Q: What surface does this antibody Fv cover on its target, a DUF3791 domain-containing protein from Bacteroidales?

Target: MSRTEKSKLDFTVALIAEFASAYKLKQKQAFNYLNRFKGIQFLHKHYEVLHTQSFEDVIESLVMVCRNNGGQLA

Starting antibody: VH: QVQLVQSGAEVKKPGASVKVSCKASGYTFTDYPMHWVRQAPGQGLEWMGRISLRRGWIKYAPRLQDRVTMTRDTSTSTVYMELSSLRSEDTAVYYCARDVGIYPLAYWGQGTTVTVSS VL: DVVMTQSPLSLPVTLGQPASISCKSSQSLSKYGGPPVVHWFQQRPGQSPRRLIYKTSERYSGVPDRFSGSGSGTDFTLKISRVEAEDVGVYYCMQVFDGPYTFGQGTRLEIK

Folding the sequences together gives this model.
């Protein structure tokens, strides 16, 4: 695993935990939701910009991406 | 087309408050956070804070947090910025600006001139 | 707080000549091992700021290809290969790293 790929993974794990906290979900529930509705894909695709932003701002983007892909969390 | 239309110019005395509005159109209002940025005459840009319209999370610039309040009205697609205890150094053009996904401050309002003078 | 420092603050340029604007951050704009990121805005006389470059080097749609951005570490550059009359204005770099957004002081580009 490259250093860049490890950094993306670490960022993704951190965002899953923060998303779970924001929605009072277990981390597995948050991962399953984000994965199903293209949130994980979004984090990886836009890592270079997103990693500089606050967790609150990234969570707002995740909510919108997931809703545009069928997610129901508001 | 995304449009951010702000309220008109204001003249205030020191110690007063001002409330500037920013009406959004051309997108789903709650999808993107709104920021406020000000620019004193002949000076650069100063970020004042942002309001997350879906979650209601607000972050203010630490220098202004005691005097600024940001609110929203989803029924009119409008965001408000209120600055209290005005001083002459608060004379500036106040802009609303919004993110688009990963693109920060992608769209800007026309600006609202606030003049604070005795 | 991250301080963004631009130079020069005033940049007179002859039409058709290149222009280069420097922006330096007071600390690294990278976490999780990702690349540092800066955004650029243009403010023409009497107008609101508008988007120009995002993610250090990517032009927004409608931005002429004479504009380019680059950078690494704490040093970032905006270049205009051939300055045109409509390029007159103030250019700002901006960072969004983990907190308050902060802008450089602005670089005023003028034609001489």
């Amino acid at each position: 695993m490259s250093r860049t790929e490890k950094s993306k993974l670490d960022f993704t794990v951190a965002l899953i935990a923060e998303f779970a906290s924001a929605y009072k979900l277990k981390q597995k529930q948050a991962f399953n939701y984000l994965n199903r509705f293209k949130g994980i894909q979004f984090l990886h695709k836009h890592y270079e910009v997103l990693h500089t932003q606050s967790f609150e701002d990234v969570i707002e983007s995740l909510v919108m991406v997931c809703r545009n892909n069928g997610g129901q969390l508001a | 087309q995304v449009q951010l239309v702000q309220s008109g110019a204001e003249v205030k005395k020191p110690g007063a408050s001002v409330k500037v509005s920013c009406k959004a159109s051309g997108y789903t209002f709650t999808d993107y956070p709104m920021h406020w940025v000000r620019q004193a005459p002949g000076q650069g840009l100063e970020w004042m804070g942002r309001i997350s319209l879906r979650r209601g999370w607000i972050k203010y610039a630490p220098r202004l947090q005691d005097r600024v309040t940001m609110t929203r009205d989803t029924s009119t697609s409008t965001v408000y910025m209120e600055l209290s205890s005005l001083r002459s150094e608060d004379t500036a053009v106040y802009y609303c600006a919004r993110d688009v996904g990963i693109y920060p401050l992608a769209y800007w309002g026309q600006g609202t001139t606030v003049t604070v003078s005795s | 707080d991250v301080v963004m420092t631009q130079s020069p603050l005033s940049l007179p340029v002859t039409l058709g000549q290149p222009a280069s604007i420097s922006c330096k951050s007071s600390q690294s704009l990278s976490k999780y091992g990702g690349p540092p990121v800066v955004h650029w805005f243009q403010q023409r006389p009497g107008q609101s700021p508008r988007r120009l470059i995002y993610k250090t080097s990517e032009r927004y749609s409608g931005v002429p290809d004479r504009f380019s951005g680059s950078g690494s570490g704490t040093d970032f550059t905006l270049k205009i290969s051939r300055v045109e009359a409509e390029d007159v204005g103030v250019y700002y770099c901006m960072q969004v790293f983990d907190g308050p957004y902060t802008f450089g002081q602005g670089t005023r580009l003028e034609i001489k």

A: It covers a mostly helical face. The light chain lies over target Tyr47 to Gln53 and reaches Phe11, while the heavy chain meets the target's acidic Glu56, Asp57 and Glu60 and nearby hydrophobic residues. All structures and outcomes here are computed predictions, not measurements. Numbering runs sequentially along each chain.

Q: What does light-chain Val37 to Lys do?

A: The valine rests against target Thr52. The predicted effect is strongly negative, and the mutant has no reliable pose. A long, charged side chain probably fits poorly where a small nonpolar one sits.

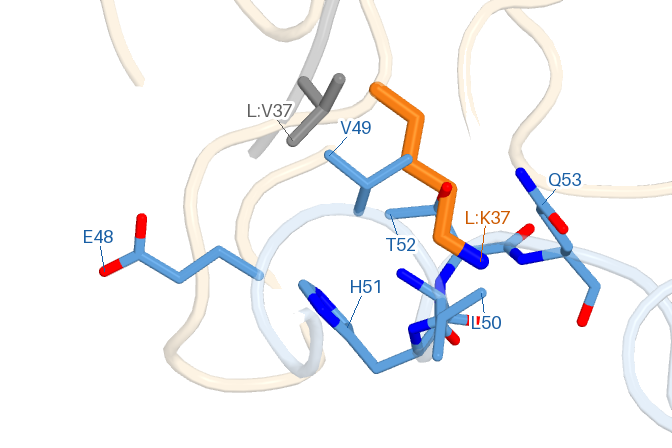
Light-chain Val37 to Lys is overlaid on the earlier pose near target Thr52, with the old side chain gray, the new one orange and target residues blue. Here and below, any dashes link polar atoms that lie close in one sampled model; a bond that most other predictions lack is treated as absent in the text.

Q: How about heavy-chain Arg54 to Asp with light-chain Lys31 to His and Val96 to Gln?

A: Arg54 touches target Ala74, close to the like-charged Arg67. Lys31 lies along target His51 and Thr52 and hydrogen-bonds to His51 and Gln53, while Val96 grazes Thr52 and Gln53. The modelled interaction gets much weaker. With no dependable pose, the blame cannot be divided among the three.

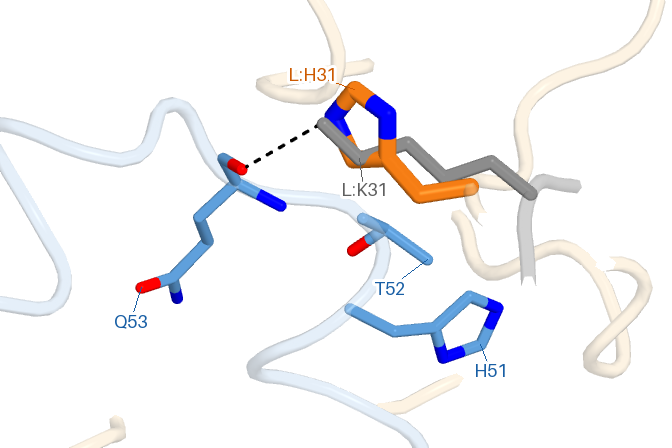
Light-chain Lys31 to His is shown with target His51, Thr52 and Gln53.

Q: And heavy-chain Tyr32 to Gly?

A: This CDR-H1 ring leans on target Met64. Removing it is predicted to be harmless, though the starting design remains the incumbent, the best so far. Glycine makes no lasting contact, which suggests the ring contributes little.

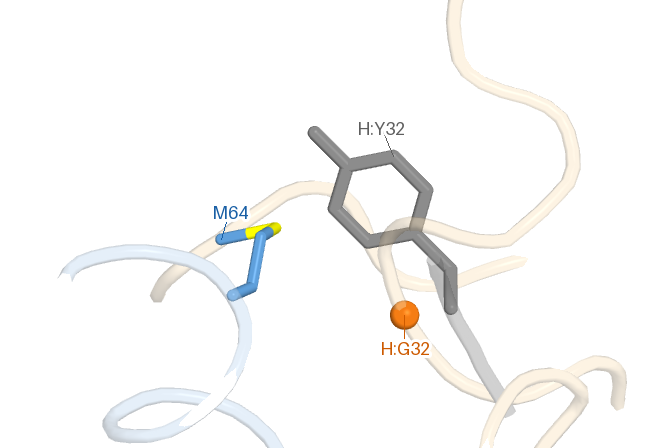
Heavy-chain Tyr32 to Gly appears beside target Met64.

Q: What happens with light-chain Asp98 to Glu?

A: This CDR-L3 aspartate forms a main-chain hydrogen bond with the backbone of target Thr52. The mutation is predicted to weaken binding. Glutamate loses that bond, and new contacts elsewhere, with target Gln53, Phe55 and Asp57, do not compensate. The charge is unchanged, so the longer side chain may shift the loop.

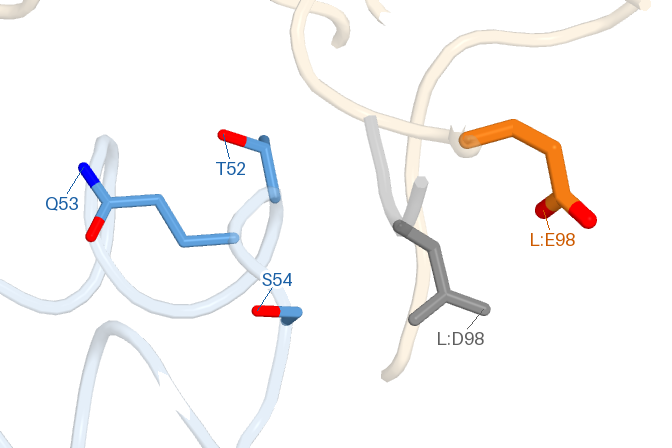
Light-chain Asp98 to Glu is drawn with target Thr52, Gln53 and Ser54.

Q: What about heavy-chain Asp31 to Tyr?

A: The aspartate, in CDR-H1, touches target Met64. The predicted effect is neutral, and the incumbent stays. Tyrosine touches the same methionine, and light-chain Tyr32 picks up target Phe55, but neither contact seems to add much.

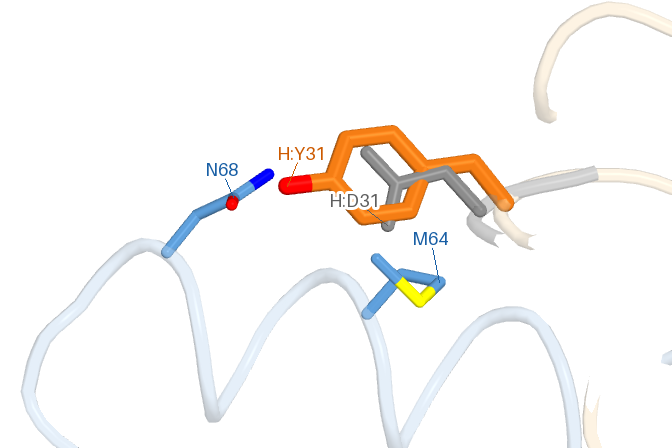
Heavy-chain Asp31 to Tyr is shown near target Met64 and Asn68.

Q: How does heavy-chain Trp57 to Leu fare?

A: This CDR-H2 tryptophan covers target Ala22, Glu56 and Ile59. Leucine is predicted to be tolerated but is not carried forward. It makes no consistent contact, and heavy-chain Arg55 loses its bond to target Ala22, while light-chain Tyr32 again reaches target Phe55. The large ring appears dispensable.

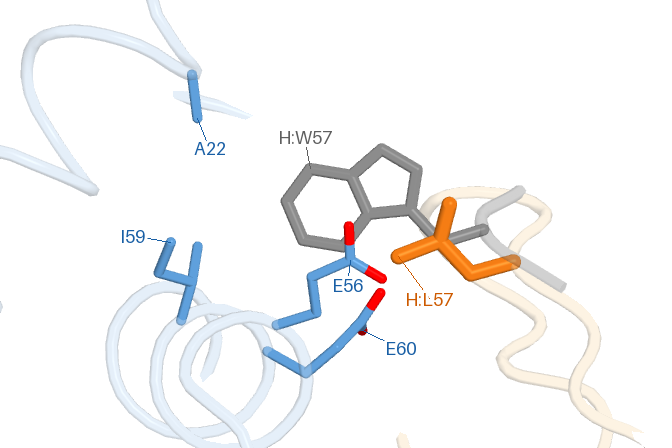
Heavy-chain Trp57 to Leu appears with target Ala22, Glu56, Ile59 and Glu60.

Q: And heavy-chain Ile102 to His?

A: From CDR-H3, the isoleucine nestles against target Phe42, His46, Val49 and Leu50. The modelled interaction stays about as strong, so the incumbent holds. Histidine keeps only His46. The light chain gains packing on target Gln53 and Phe55 while losing some on His51, so rearrangement may offset the lost hydrophobic contact.

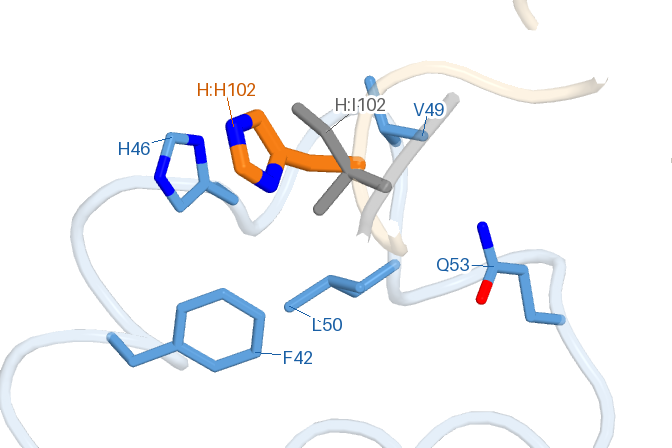
Heavy-chain Ile102 to His is drawn among target Phe42, His46, Val49 and Leu50.

Q: What comes of heavy-chain Asp31 to Lys with light-chain Lys55 to Val?

A: Asp31 touches target Met64, and Lys55, in CDR-L2, forms a salt bridge with target Glu48 and lies against Val49. The pair is predicted to be damaging and yields no trustworthy pose. Valine cannot form that bridge, a plausible cause given that heavy-chain position 31 accepts tyrosine, but neither mutation is isolated.

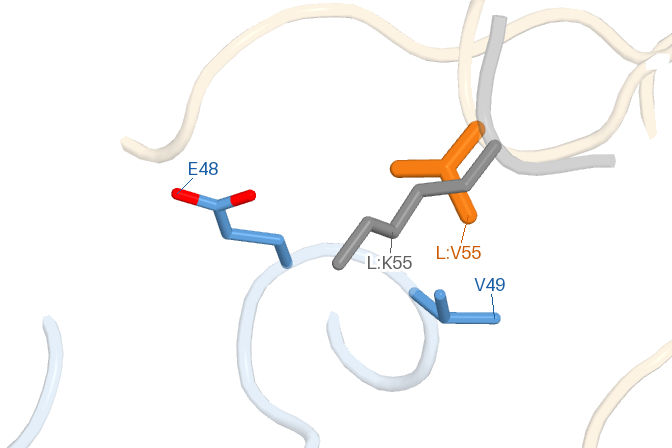
Light-chain Lys55 to Val is shown with target Glu48 and Val49.

Q: What about light-chain Val96 to Thr alone?

A: This CDR-L3 valine only brushes target Thr52 and Gln53. The predicted effect is negative, and the pose is uncertain. Threonine has nearly the same shape with a hydroxyl replacing a methyl, so the site may need nonpolar character, perhaps to support the antibody's own loops.

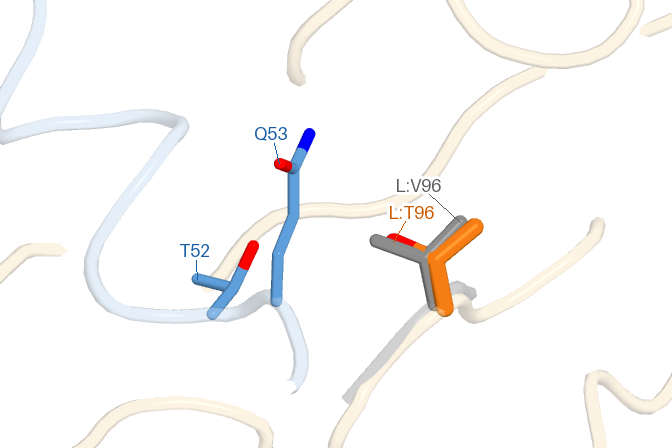
Light-chain Val96 to Thr appears beside target Thr52 and Gln53.

Q: And light-chain Pro36 to Leu?

A: This CDR-L1 proline has no stable contact with the target. The mutation is predicted to strengthen binding greatly, and the mutant becomes the incumbent. Leucine settles against target Thr52. Heavy-chain Arg50 gains a hydrogen bond to target Ser54 and packing on Asp57, and the backbone of heavy-chain Arg55 bonds to target Glu60, although CDR-L1 gives up backbone bonds to target Tyr47. Leucine probably fills space beside Thr52, and removing the rigid proline may let the loop adjust.

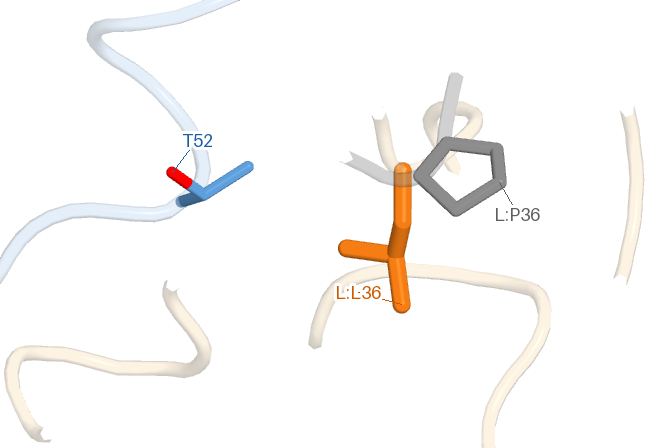
Light-chain Pro36 to Leu is drawn with target Thr52.

Q: On that incumbent, what do heavy-chain Arg55 to Gln and Trp57 to Ser do with light-chain Val96 to Phe?

A: Arg55 hydrogen-bonds to target Tyr23 and Glu60, Trp57 covers target Glu56, Ile59 and Glu60, and Val96 now sits against target Thr52 and Gln53. The combination is predicted to be very damaging. Glutamine keeps only the Tyr23 bond, serine scarcely reaches Glu56, and phenylalanine keeps valine's partners. Heavy-chain Arg50 trades its bond to target Ser54 for a salt bridge with Glu56, and light-chain Lys55 loses its bridge to target Glu48. The interface seems to shift, with no single culprit identifiable.

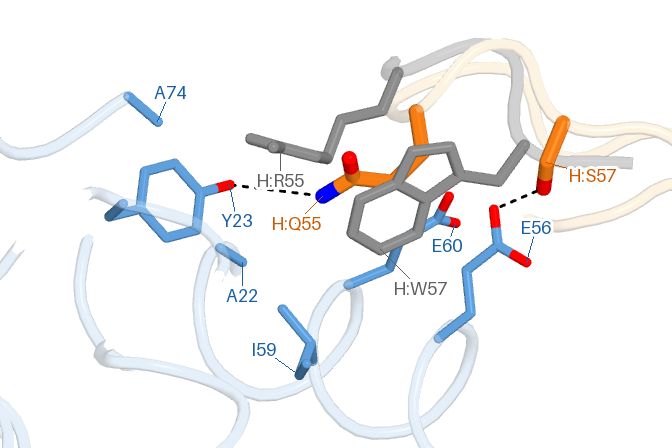
Heavy-chain Arg55 to Gln and Trp57 to Ser are shown with target Tyr23, Glu56, Ile59 and Glu60.

Q: How about heavy-chain Arg50 to Gln with light-chain Tyr32 to Asp and Tyr54 to Arg?

A: Arg50 pairs with target Asp57 and bonds to Ser54. Tyr32 lies against target Phe11, Ala14 and Phe55, its backbone bonded to Ser7, while framework Tyr54 has no regular contact. The modelled interaction gets far weaker, leaving no credible pose. Losing a salt bridge and placing a charge against a hydrophobic patch could each contribute.

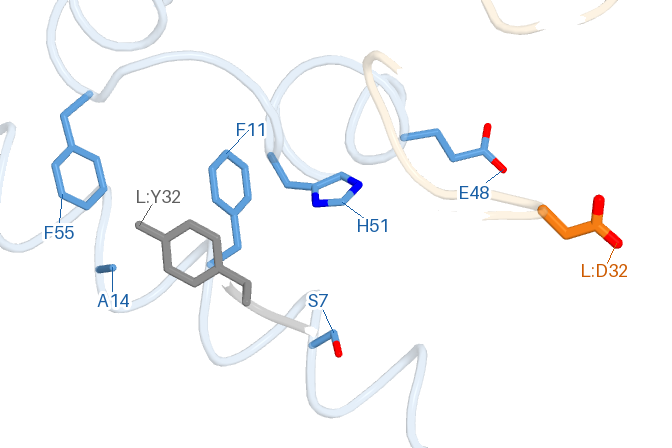
Light-chain Tyr32 to Asp is overlaid on the earlier pose near target Ser7, Phe11, Ala14 and Phe55.

Q: What follows from heavy-chain Thr30 to Ile with light-chain Gly34 to Ser?

A: Thr30 makes no persistent contact, and Gly34 skims target Ser7, Tyr47 and His51. The pair is predicted to be helpful, and both join the incumbent. Serine hydrogen-bonds to Tyr47 and rests against it and His51, although contacts with target Ala14 and Glu60 lapse elsewhere. Isoleucine still finds no partner, making the small polar serine the likelier contributor, though that is unproven.

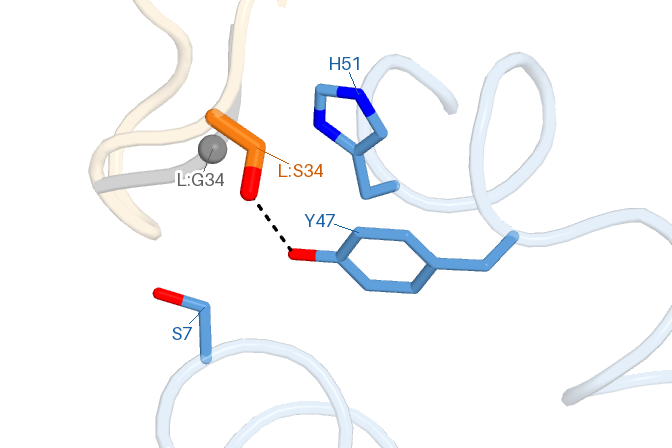
Light-chain Gly34 to Ser appears with target Ser7, Tyr47 and His51.

Q: And light-chain Tyr32 to Arg, Gly33 to Asn and Phe97 to Pro?

A: Tyr32 now touches target Asp10, Phe11 and Phe55 and keeps its backbone bond to Ser7. Gly33 has no firm contact, and Phe97 grazes target Thr52. This mutant is predicted to weaken binding. Arginine reaches Phe11, His51 and Phe55 but lacks the Ser7 bond, asparagine and proline make only glancing contacts, and light-chain Ser30 loses packing on target His51. The patch may prefer an aromatic ring, or the other mutations may distort their loops.

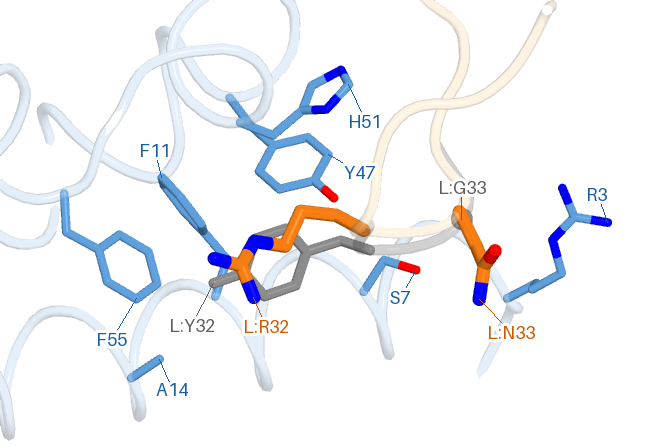
Light-chain Tyr32 to Arg and Gly33 to Asn are drawn with target Ser7, Phe11, His51 and Phe55.

Q: What about light-chain Leu29 to Arg and Val96 to Ile?

A: Leu29 has no settled contact, while Val96 meets target Thr52 and Gln53. The pair is predicted to be tolerated, leaving the incumbent unchanged. Arginine comes near the like-charged target Arg3, and isoleucine retains Thr52. That fits a preference for a modest aliphatic side chain at light-chain position 96, though opposing effects could cancel.

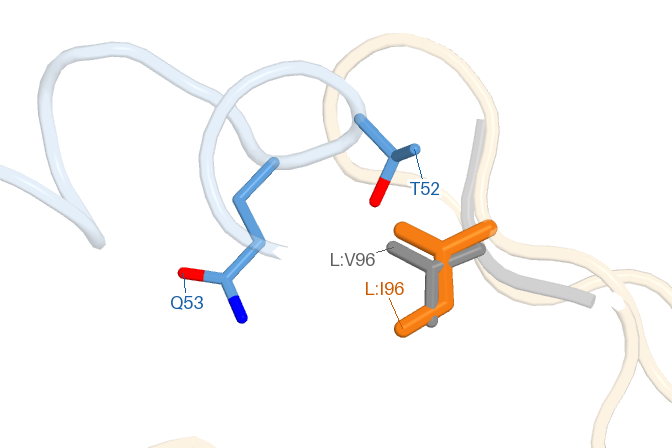
Light-chain Val96 to Ile is shown beside target Thr52 and Gln53.

Q: How do heavy-chain Ser52 to Leu and Val100 to Ser fare with light-chain Phe97 to Tyr?

A: Ser52, in CDR-H2, hydrogen-bonds to target Glu60, Val100 has no sustained contact, and Phe97 brushes target Thr52. The predicted effect is positive, and all three are kept. Leucine lies against target Glu56 and Asp57, while heavy-chain Arg54 gains packing on Glu60. Heavy-chain Tyr32 and Arg50 lose packing on target Met64 and Asp57, respectively. The other two mutations add no contacts, so leucine covering the carbon stems of the acidic side chains is a plausible reason, but it is not isolated.

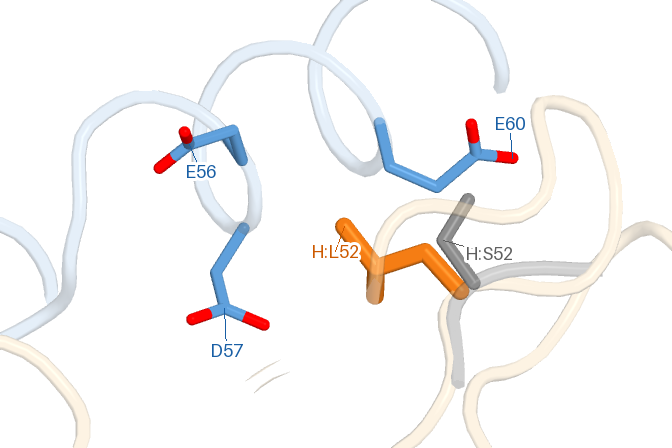
Heavy-chain Ser52 to Leu appears with target Glu56, Asp57 and Glu60.

Q: Which design is best overall?

A: That last mutant, whose modelled interaction is far stronger than the starting design's. It carries heavy-chain Thr30 to Ile, Ser52 to Leu and Val100 to Ser, plus light-chain Gly34 to Ser, Pro36 to Leu and Phe97 to Tyr.

Final antibody: VH: QVQLVQSGAEVKKPGASVKVSCKASGYTFIDYPMHWVRQAPGQGLEWMGRILLRRGWIKYAPRLQDRVTMTRDTSTSTVYMELSSLRSEDTAVYYCARDSGIYPLAYWGQGTTVTVSS VL: DVVMTQSPLSLPVTLGQPASISCKSSQSLSKYGSPLVVHWFQQRPGQSPRRLIYKTSERYSGVPDRFSGSGSGTDFTLKISRVEAEDVGVYYCMQVYDGPYTFGQGTRLEIK

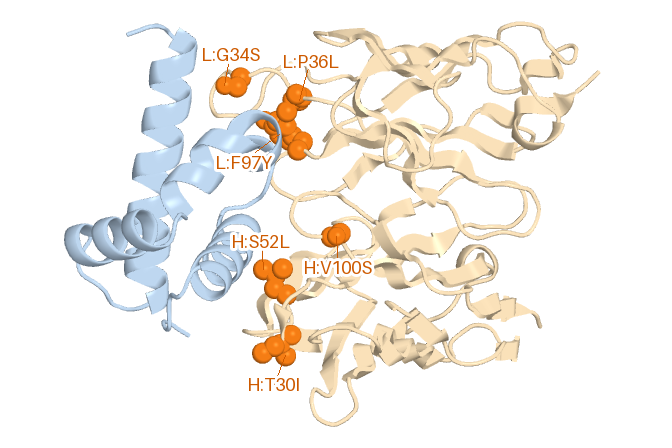
The final complex shows the target in pale blue and the antibody in pale orange, with mutated side chains as orange spheres.

Q: What does this target want from a binder?

A: The predictions favor a close light-chain fit around target Tyr47 to Gln53. The clearest evidence is for light-chain Leu36 against target Thr52, with Val37, a modest aliphatic residue at 96 and Asp98 also meeting that threonine. Combined mutations suggest a small hydrogen-bonding residue at light-chain 34, an aromatic at light-chain 32 and leucine at heavy-chain 52. They also support keeping positive charges at light-chain 55 and heavy-chain 50, opposite target Glu48 and Asp57.

Heavy-chain positions 31, 32, 57 and 102 look more forgiving, each accepting the single mutation tried. The predictions disfavor lysine at light-chain 37, polarity at light-chain 96 and a longer acid at light-chain 98, so even conservative mutations near target Thr52 call for caution.